Side-chain edits to a minibinder for a Planctomycetota helix-turn-helix protein

The target was a helix-turn-helix domain protein from Planctomycetota, and the sequence used may represent just one of its domains. The binding site lay across a helical surface and neighbouring loops, where basic side chains mixed with aromatic and small nonpolar ones.

Target sequence: MSQPQLLLTVGEIAKRSQTKVHRVEYIIRSRNIQPIGWAGHARVFSRASLDRIASELSRMDTERSNPNSGRSVHAGR

Starting minibinder, 72 residues: SQEELERVIEELGLLMVDWLERYDNGEITMSKEDLDLLEALAYIFLVSPGTITPEELREYRRIIYEIIARAQ

Backbone model:
Amino acid sequence: MSQPQLLLTVGEIAKRSQTKVHRVEYIIRSRNIQPIGWAGHARVFSRASLDRIASELSRMDTERSNPNSGRSVHAGR
Amino acid sequence: SQEELERVIEELGLLMVDWLERYDNGEITMSKEDLDLLEALAYIFLVSPGTITPEELREYRRIIYEIIARAQ
């Protein structure tokens, strides 16, 4: 009936958000986003965490404007 | 030991995240070659830390500190 819980590592979050893993890690640590569990040594996050990280990435890209940095998928001012 | 290896890998990963964020914020500069290499190493350390052997860690650590020493 309900959908299976989507379980995401930092690498998968970066892939889905089309950004670099160090940016994802920065957000996780600076916003104190908690994993929902571990698979061995890898932290596992929820879809809600993915959505929050994507939102934070969009905010950061809007506030930056560095022509030499990586760009968000939704480029614009 | 394995626990020490894992701790060093985590510490270097966090160090690379910090320096890459300083670069992204305009606080330091690096050559494109150094930036590309640091980003690739950060990927390995953050995504596939279990694949890093002690010999590789020694070499990666040297490379990381050389990049950091060159960064302004």

In the starting model, the binder's first helix laid Leu14 against target Arg29, Val17 against target His22, Glu25 and Tyr26, and Leu20 against target His22. Binder Glu6, Glu21, Asp24 and Asn25 added polar contacts. The second helix brought Glu39 to target Lys20 and gathered Tyr43, Leu46 and Val47 around target Val21.

Each mutant was built on the running best, the highest-ranked design up to that point, and compared with it. All structures and binding effects described here were computed, and confirming them would take experiments.

Mutant 1. Binder aspartate 24 and leucine 46 were both changed to tyrosine, and the variant's predicted affinity sank below that of the starting design. Asp24, on the first helix, had hydrogen-bonded to target His22, while Leu46, on the second, had rested against target Val21, His22 and Glu25. The mutant could not be placed reliably on the target. The lost hydrogen bond or crowding by either ring might have been responsible, but the paired edits could not be judged separately. Neither was kept.

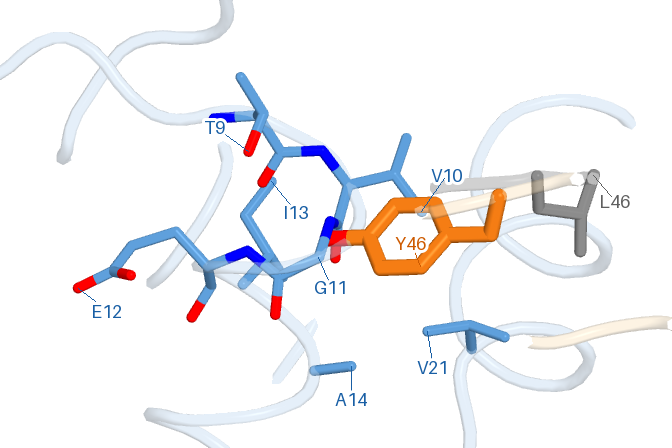
Binder leucine 46 to tyrosine, laid onto the earlier pose, with the old side chain in gray, the new one in orange and target residues including Val10, Gly11 and Val21 in blue. Dashes in these pictures mark polar contacts in a single prediction; the text follows the consensus of the predictions, so the two can differ.

Mutant 2. Put simply, changing glutamate 21 to methionine was predicted to make the binder stick far more tightly. Glu21, on the first helix, had touched target Tyr26 and formed a salt bridge with target Arg64. Methionine gave up that bridge and nestled among target His22, Arg23 and Tyr26, while binder Glu10 gained a salt bridge to target Arg29. A flexible, nonpolar side chain can mould itself to rings and to the hydrocarbon stem of an arginine, which probably suited this spot better than a charge did. This mutant became the running best.

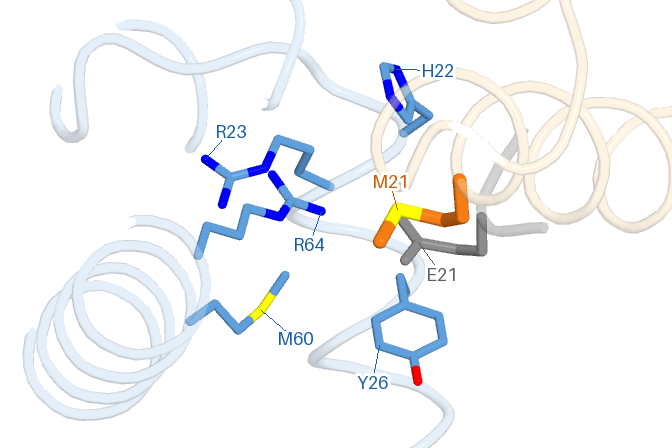
Binder glutamate 21 to methionine, beside target His22, Arg23, Tyr26, Met60 and Arg64.

Mutant 3. For binder valine 47 to phenylalanine, the computed call was far worse. Valine, on the second helix, had fitted against target Gly11 and Val21, and with phenylalanine no dependable binding arrangement emerged. Because glycine has no side chain, a partner can come close to its backbone, and there was probably too little room for a ring. Val47 stayed.

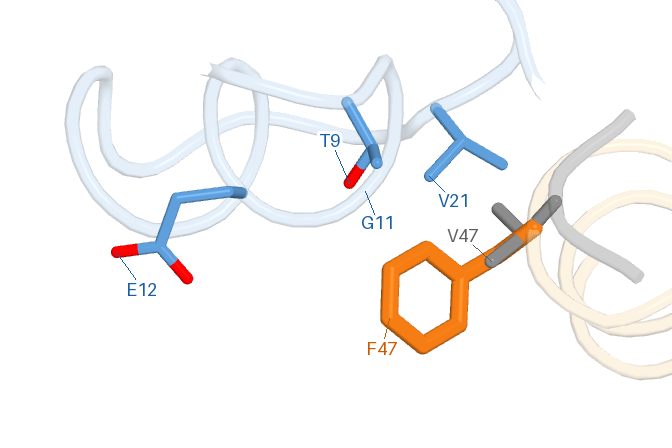
Binder valine 47 to phenylalanine, near target Thr9, Gly11, Glu12 and Val21.

Mutant 4. Carrying glutamate 10 to tyrosine and aspartate 24 to tryptophan, the binder formed a modelled interaction far weaker than that of the running best. Both acids had made polar links from the first helix, Glu10 to target Arg29 and Asp24 to target His22. With aromatic rings in their place, the binder's position became uncertain. Removing two links at once plausibly loosened the helix, although each edit's share was unknown. Both were dropped.

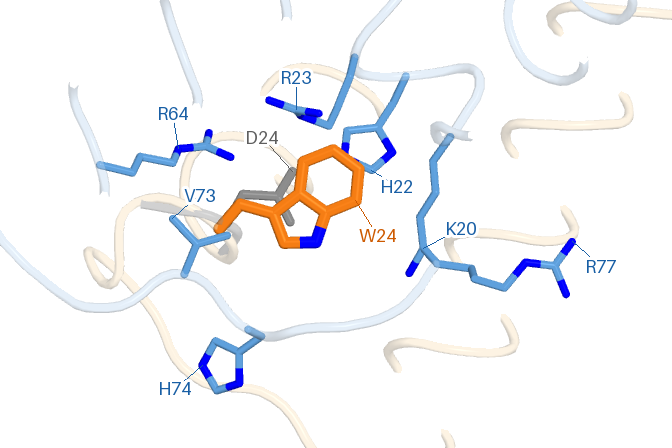
Binder aspartate 24 to tryptophan, laid onto the earlier pose, with target residues including Lys20, His22, Arg23 and Arg64.

Mutant 5. Carrying aspartate 24 to asparagine, the binder was expected to bind far worse than the running best. Asparagine is almost the same size as aspartate and can still form hydrogen bonds, yet the model no longer settled on a trustworthy complex. This suggested that the negatively charged carboxylate itself mattered, as a partner for target His22 in a basic neighbourhood. Asp24 was retained.

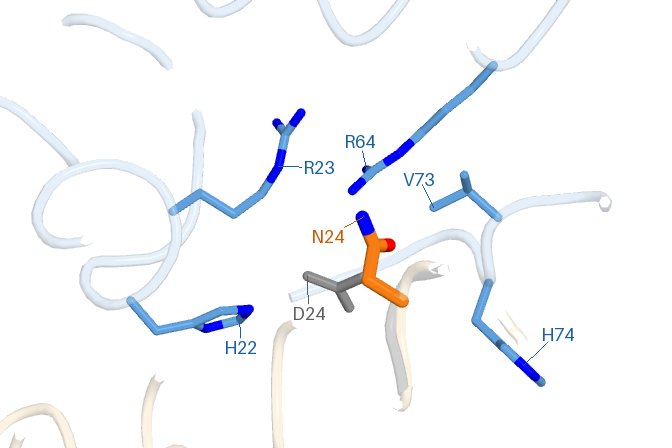
Binder aspartate 24 to asparagine, laid onto the earlier pose, with target residues including His22, Arg23 and Arg64.

Mutant 6. With binder glutamate 39 changed to aspartate and leucine 46 to phenylalanine, the variant's predicted affinity stayed about level with the running best. The shorter acid preserved the salt bridge to target Lys20. Phe46 kept leucine's contacts with target Val21 and Glu25, reached target His22 and made a backbone hydrogen bond with target Arg43. Binder Val17, however, lost its contact with that histidine, so gains and losses may have cancelled. Neither edit was carried forward.

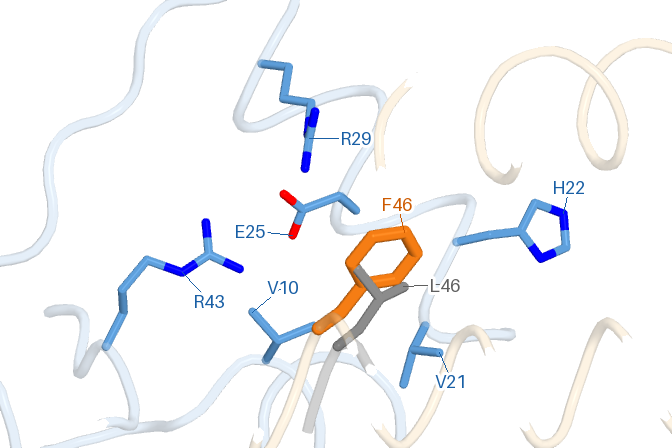
Binder leucine 46 to phenylalanine, with target residues including Val21, His22, Glu25 and Arg43.

Mutant 7. Changing glutamate 39 to lysine and proline 54 to glutamate made the binder, by prediction, stick far less tightly. Glu39 had paired with target Lys20, whereas Pro54, on the third helix, had made no lasting contact. The mutant had no well-defined position on the target. Repulsion between the two lysines was the simplest inference, and it fitted the earlier tolerance of aspartate, but an effect of replacing the proline could not be excluded. Both edits were set aside.

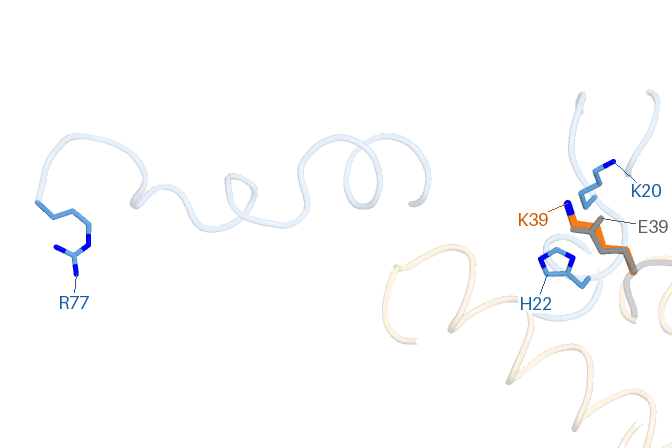
Binder glutamate 39 to lysine, near target Lys20, His22 and Arg77.

Mutant 8. For binder glutamate 56 to lysine, the computed call was better. This third-helix position had no persistent contact with the target before or after the edit, so the contacts did not explain the gain. Reversing the charge might have altered electrostatics within the acid-rich binder. Lys56 joined Met21 in the running best.

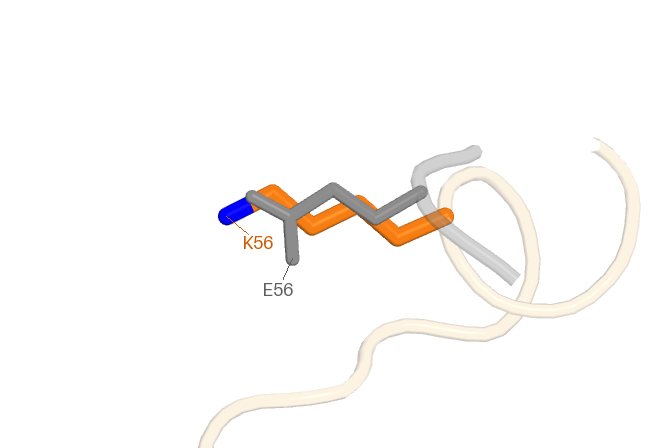
Binder glutamate 56 to lysine, with no target residue close enough to be drawn.

Mutant 9. Carrying alanine 40 to arginine, the binder formed a predicted interaction that roughly matched that of the running best. Although position 40 followed Glu39 on the second helix, neither alanine nor arginine engaged the target consistently. Successive side chains in a helix point about 100 degrees apart, so the neighbour of an interface residue can miss the target altogether. Ala40 remained.

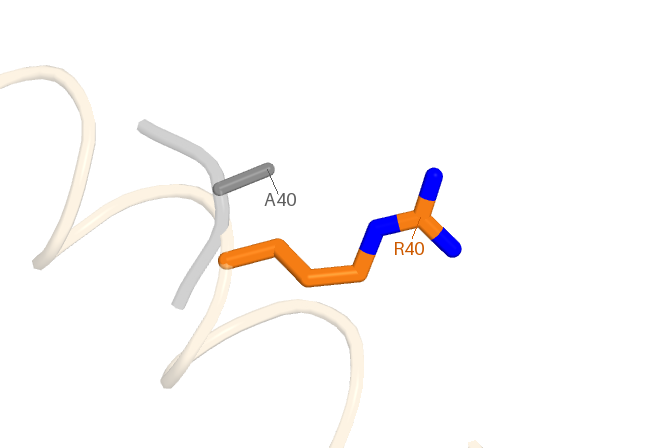
Binder alanine 40 to arginine, with no target residue near enough to appear.

Mutant 10. Carrying methionine 21 to isoleucine, the binder was predicted to bind far worse than the running best. Isoleucine still met target His22 and Tyr26 but lost methionine's contact with target Arg23. Nonpolar character alone was apparently insufficient. Isoleucine is shorter and branches close to the backbone, which probably kept it from following the same surface. Met21 was kept.

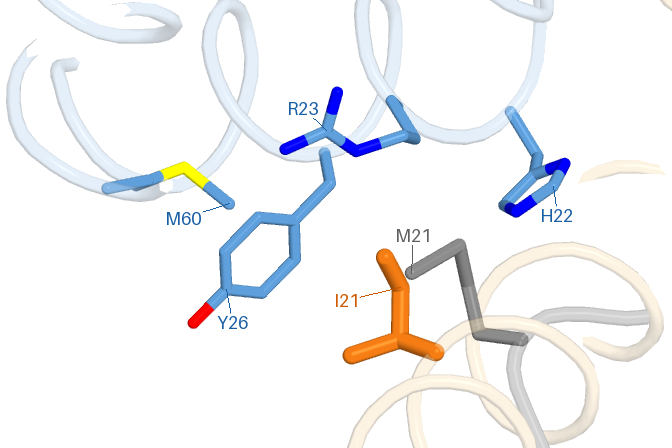
Binder methionine 21 to isoleucine, beside target His22, Arg23, Tyr26 and Met60.

Mutant 11. When binder glutamine 2 was changed to phenylalanine, the variant's computed affinity stayed close to that of the running best. Glutamine, at the start of the first helix, had only grazed His41 in a target loop, and phenylalanine lay more fully against it. Helix ends often fray, which may be why an added contact here counted for little. The edit was not adopted.

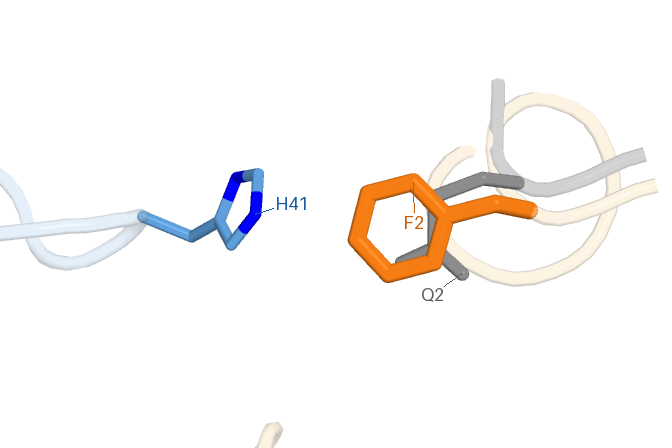
Binder glutamine 2 to phenylalanine, next to target His41.

Mutant 12. Put simply, valine 8 to glutamate was expected to leave the binder sticking much as before. Neither side chain at this first-helix position held a contact with the target. An extra acid might seem attractive against a basic site, but without a partner it apparently offered little. Val8 stayed.

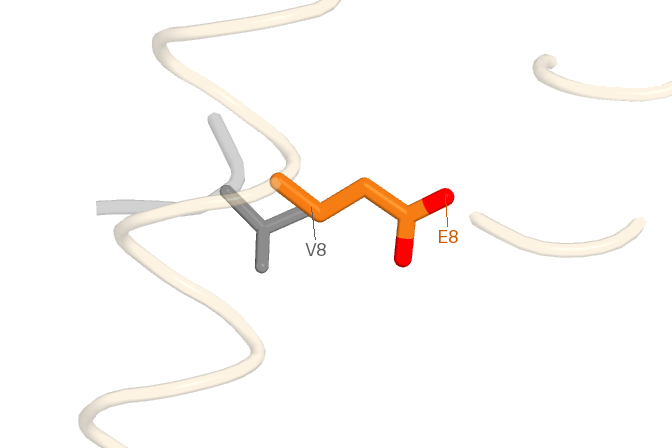
Binder valine 8 to glutamate, with no target residue within drawing range.

Mutant 13. For binder methionine 21 to tyrosine, the predicted call was far worse. Tyrosine kept the contact with target Tyr26 and reached target Met60, but let go of target His22 and Arg23. The binder also shifted, so that its Leu46 gained contact with target His22 and its Val47 left target Gly11. The rigid ring probably could not occupy methionine's space without displacing the binder. The edit was discarded.

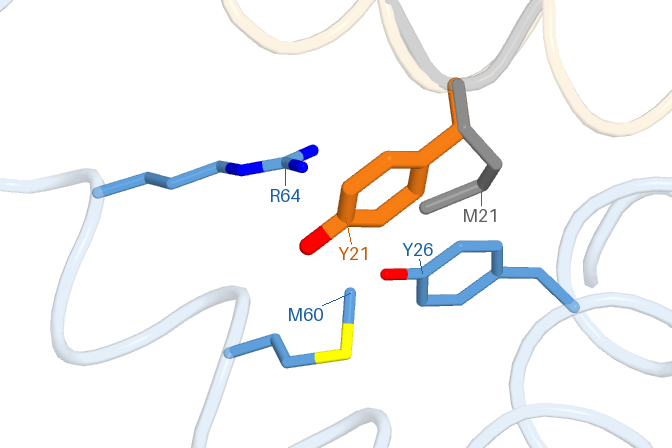
Binder methionine 21 to tyrosine, with the old binder laid onto the new pose, near target Tyr26, Met60 and Arg64.

Mutant 14. Carrying asparagine 25 to histidine, the binder formed a modelled interaction about as strong as that of the running best. Asn25, toward the end of the first helix, only brushed target Arg64 in the running best. Histidine made similarly faint contact with target Arg64 and Asn66. Exchanging one light touch for another seemed to change little, and the edit was not kept.

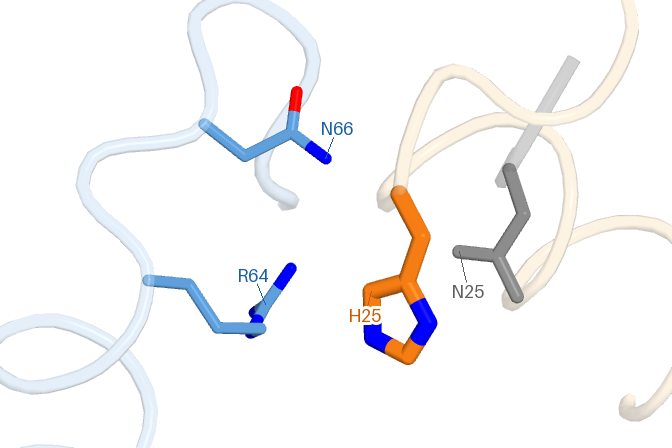
Binder asparagine 25 to histidine, near target Arg64 and Asn66.

Mutant 15. Carrying aspartate 24 to threonine, the binder was computed to bind far worse than the running best. Aspartate had supplied the hydrogen bond to target His22, and threonine yielded no reliable complex. Threonine is polar but neutral, like asparagine, so the two single edits supported the same inference: this position needed aspartate's charge or its particular bonding geometry. Asp24 again stayed.

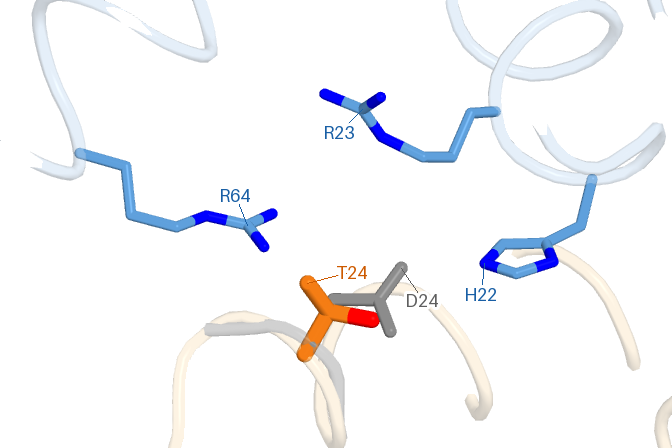
Binder aspartate 24 to threonine, laid onto the earlier pose, beside target His22, Arg23 and Arg64.

Mutant 16. With binder methionine 21 changed to arginine, the variant's predicted affinity sank far below the running best. Of methionine's target partners, His22, Arg23 and Tyr26, arginine retained only Tyr26, and the binder moved on the surface. Arginine has length and flexibility, but its positive charge was probably unwelcome near target Arg23 and Arg64. Met21 remained in place.

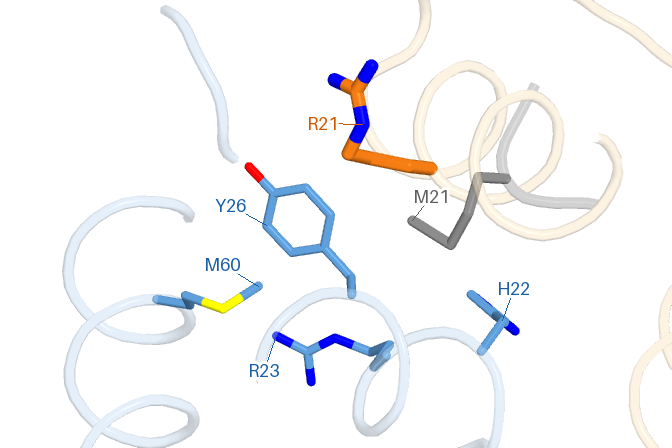
Binder methionine 21 to arginine, with target His22, Arg23, Tyr26 and Met60.

Mutant 17. Changing asparagine 25 to phenylalanine and glycine 50 to leucine was predicted to make the binder stick more tightly. Where asparagine had skimmed target Arg64, Phe25 settled against target Tyr26, Met60, Arg64 and Asn66. Gly50, in a binder loop, had lightly touched target His41, and leucine made no sustained contact. The broad packing of the nonpolar ring, which histidine had not achieved, was the likelier explanation, but neither edit was tested alone. Both were carried forward.

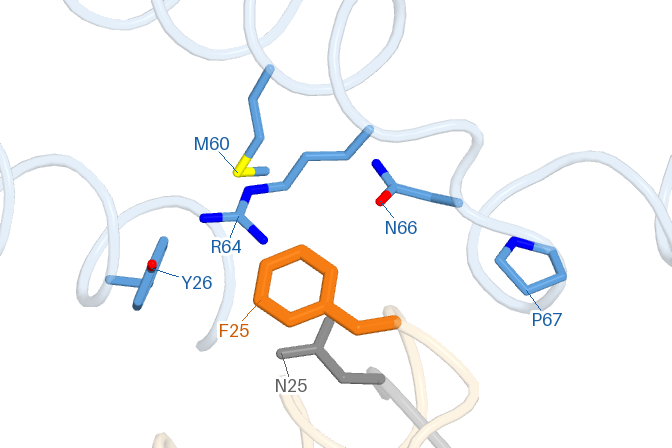
Binder asparagine 25 to phenylalanine, among target Tyr26, Met60, Arg64, Asn66 and Pro67.

The best design overall was mutant 17, which combined glutamate 21 to methionine, asparagine 25 to phenylalanine, glycine 50 to leucine and glutamate 56 to lysine. It was predicted to bind far better than the starting design, and its interface was modelled with confidence.

Final sequence: SQEELERVIEELGLLMVDWLMRYDFGEITMSKEDLDLLEALAYIFLVSPLTITPEKLREYRRIIYEIIARAQ

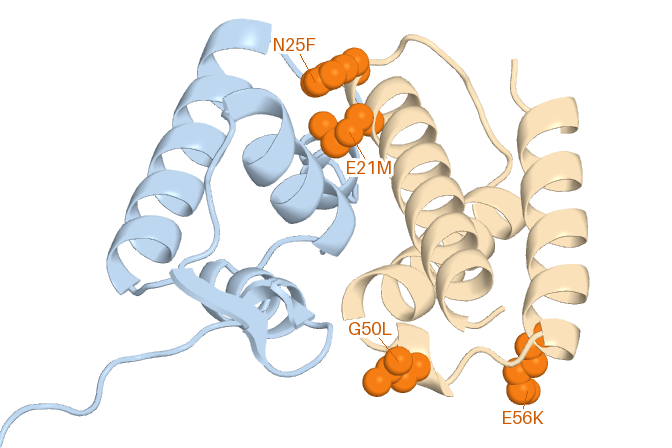
The whole final complex, with the target in pale blue, the binder in pale orange and the side chains that differ from the start as orange spheres.

Against this target, the predictions favored a first helix that covered target His22 and Tyr26 with well-fitted nonpolar side chains and an adjacent acid. Binder position 21 did best with unbranched, flexible methionine, which in the final model touched target His22, Arg23, Tyr26 and Met60. Position 24 favored aspartate, hydrogen-bonded to target His22. Phenylalanine at 25 extended the packing, although its benefit was seen only alongside Leu50. Binder Leu14, Val17 and Leu20 completed this face, while Tyr23 and Asp24 made backbone hydrogen bonds with target Asn68. Positions 14, 17, 20 and 23 were never varied, so their preferences remained untested.

On the second helix, the predictions favored an acid at 39 facing target Lys20 and compact valine at 47 against target Gly11. Binder Tyr43 and Leu46 helped cover target Val21, and phenylalanine at 46 was tolerated together with aspartate at 39. Away from the interface, lysine at 56 was preferred to glutamate for reasons the contacts did not reveal.

The predictions argued against charged, branched or aromatic replacements for binder Met21, neutral replacements for Asp24, a large ring at 47 and, less certainly, a positive charge at 39. The edits tried at 2, 8 and 40 made little difference. The largest predicted effects went with changes of shape and charge where the binder met the target from Lys20 to Tyr26.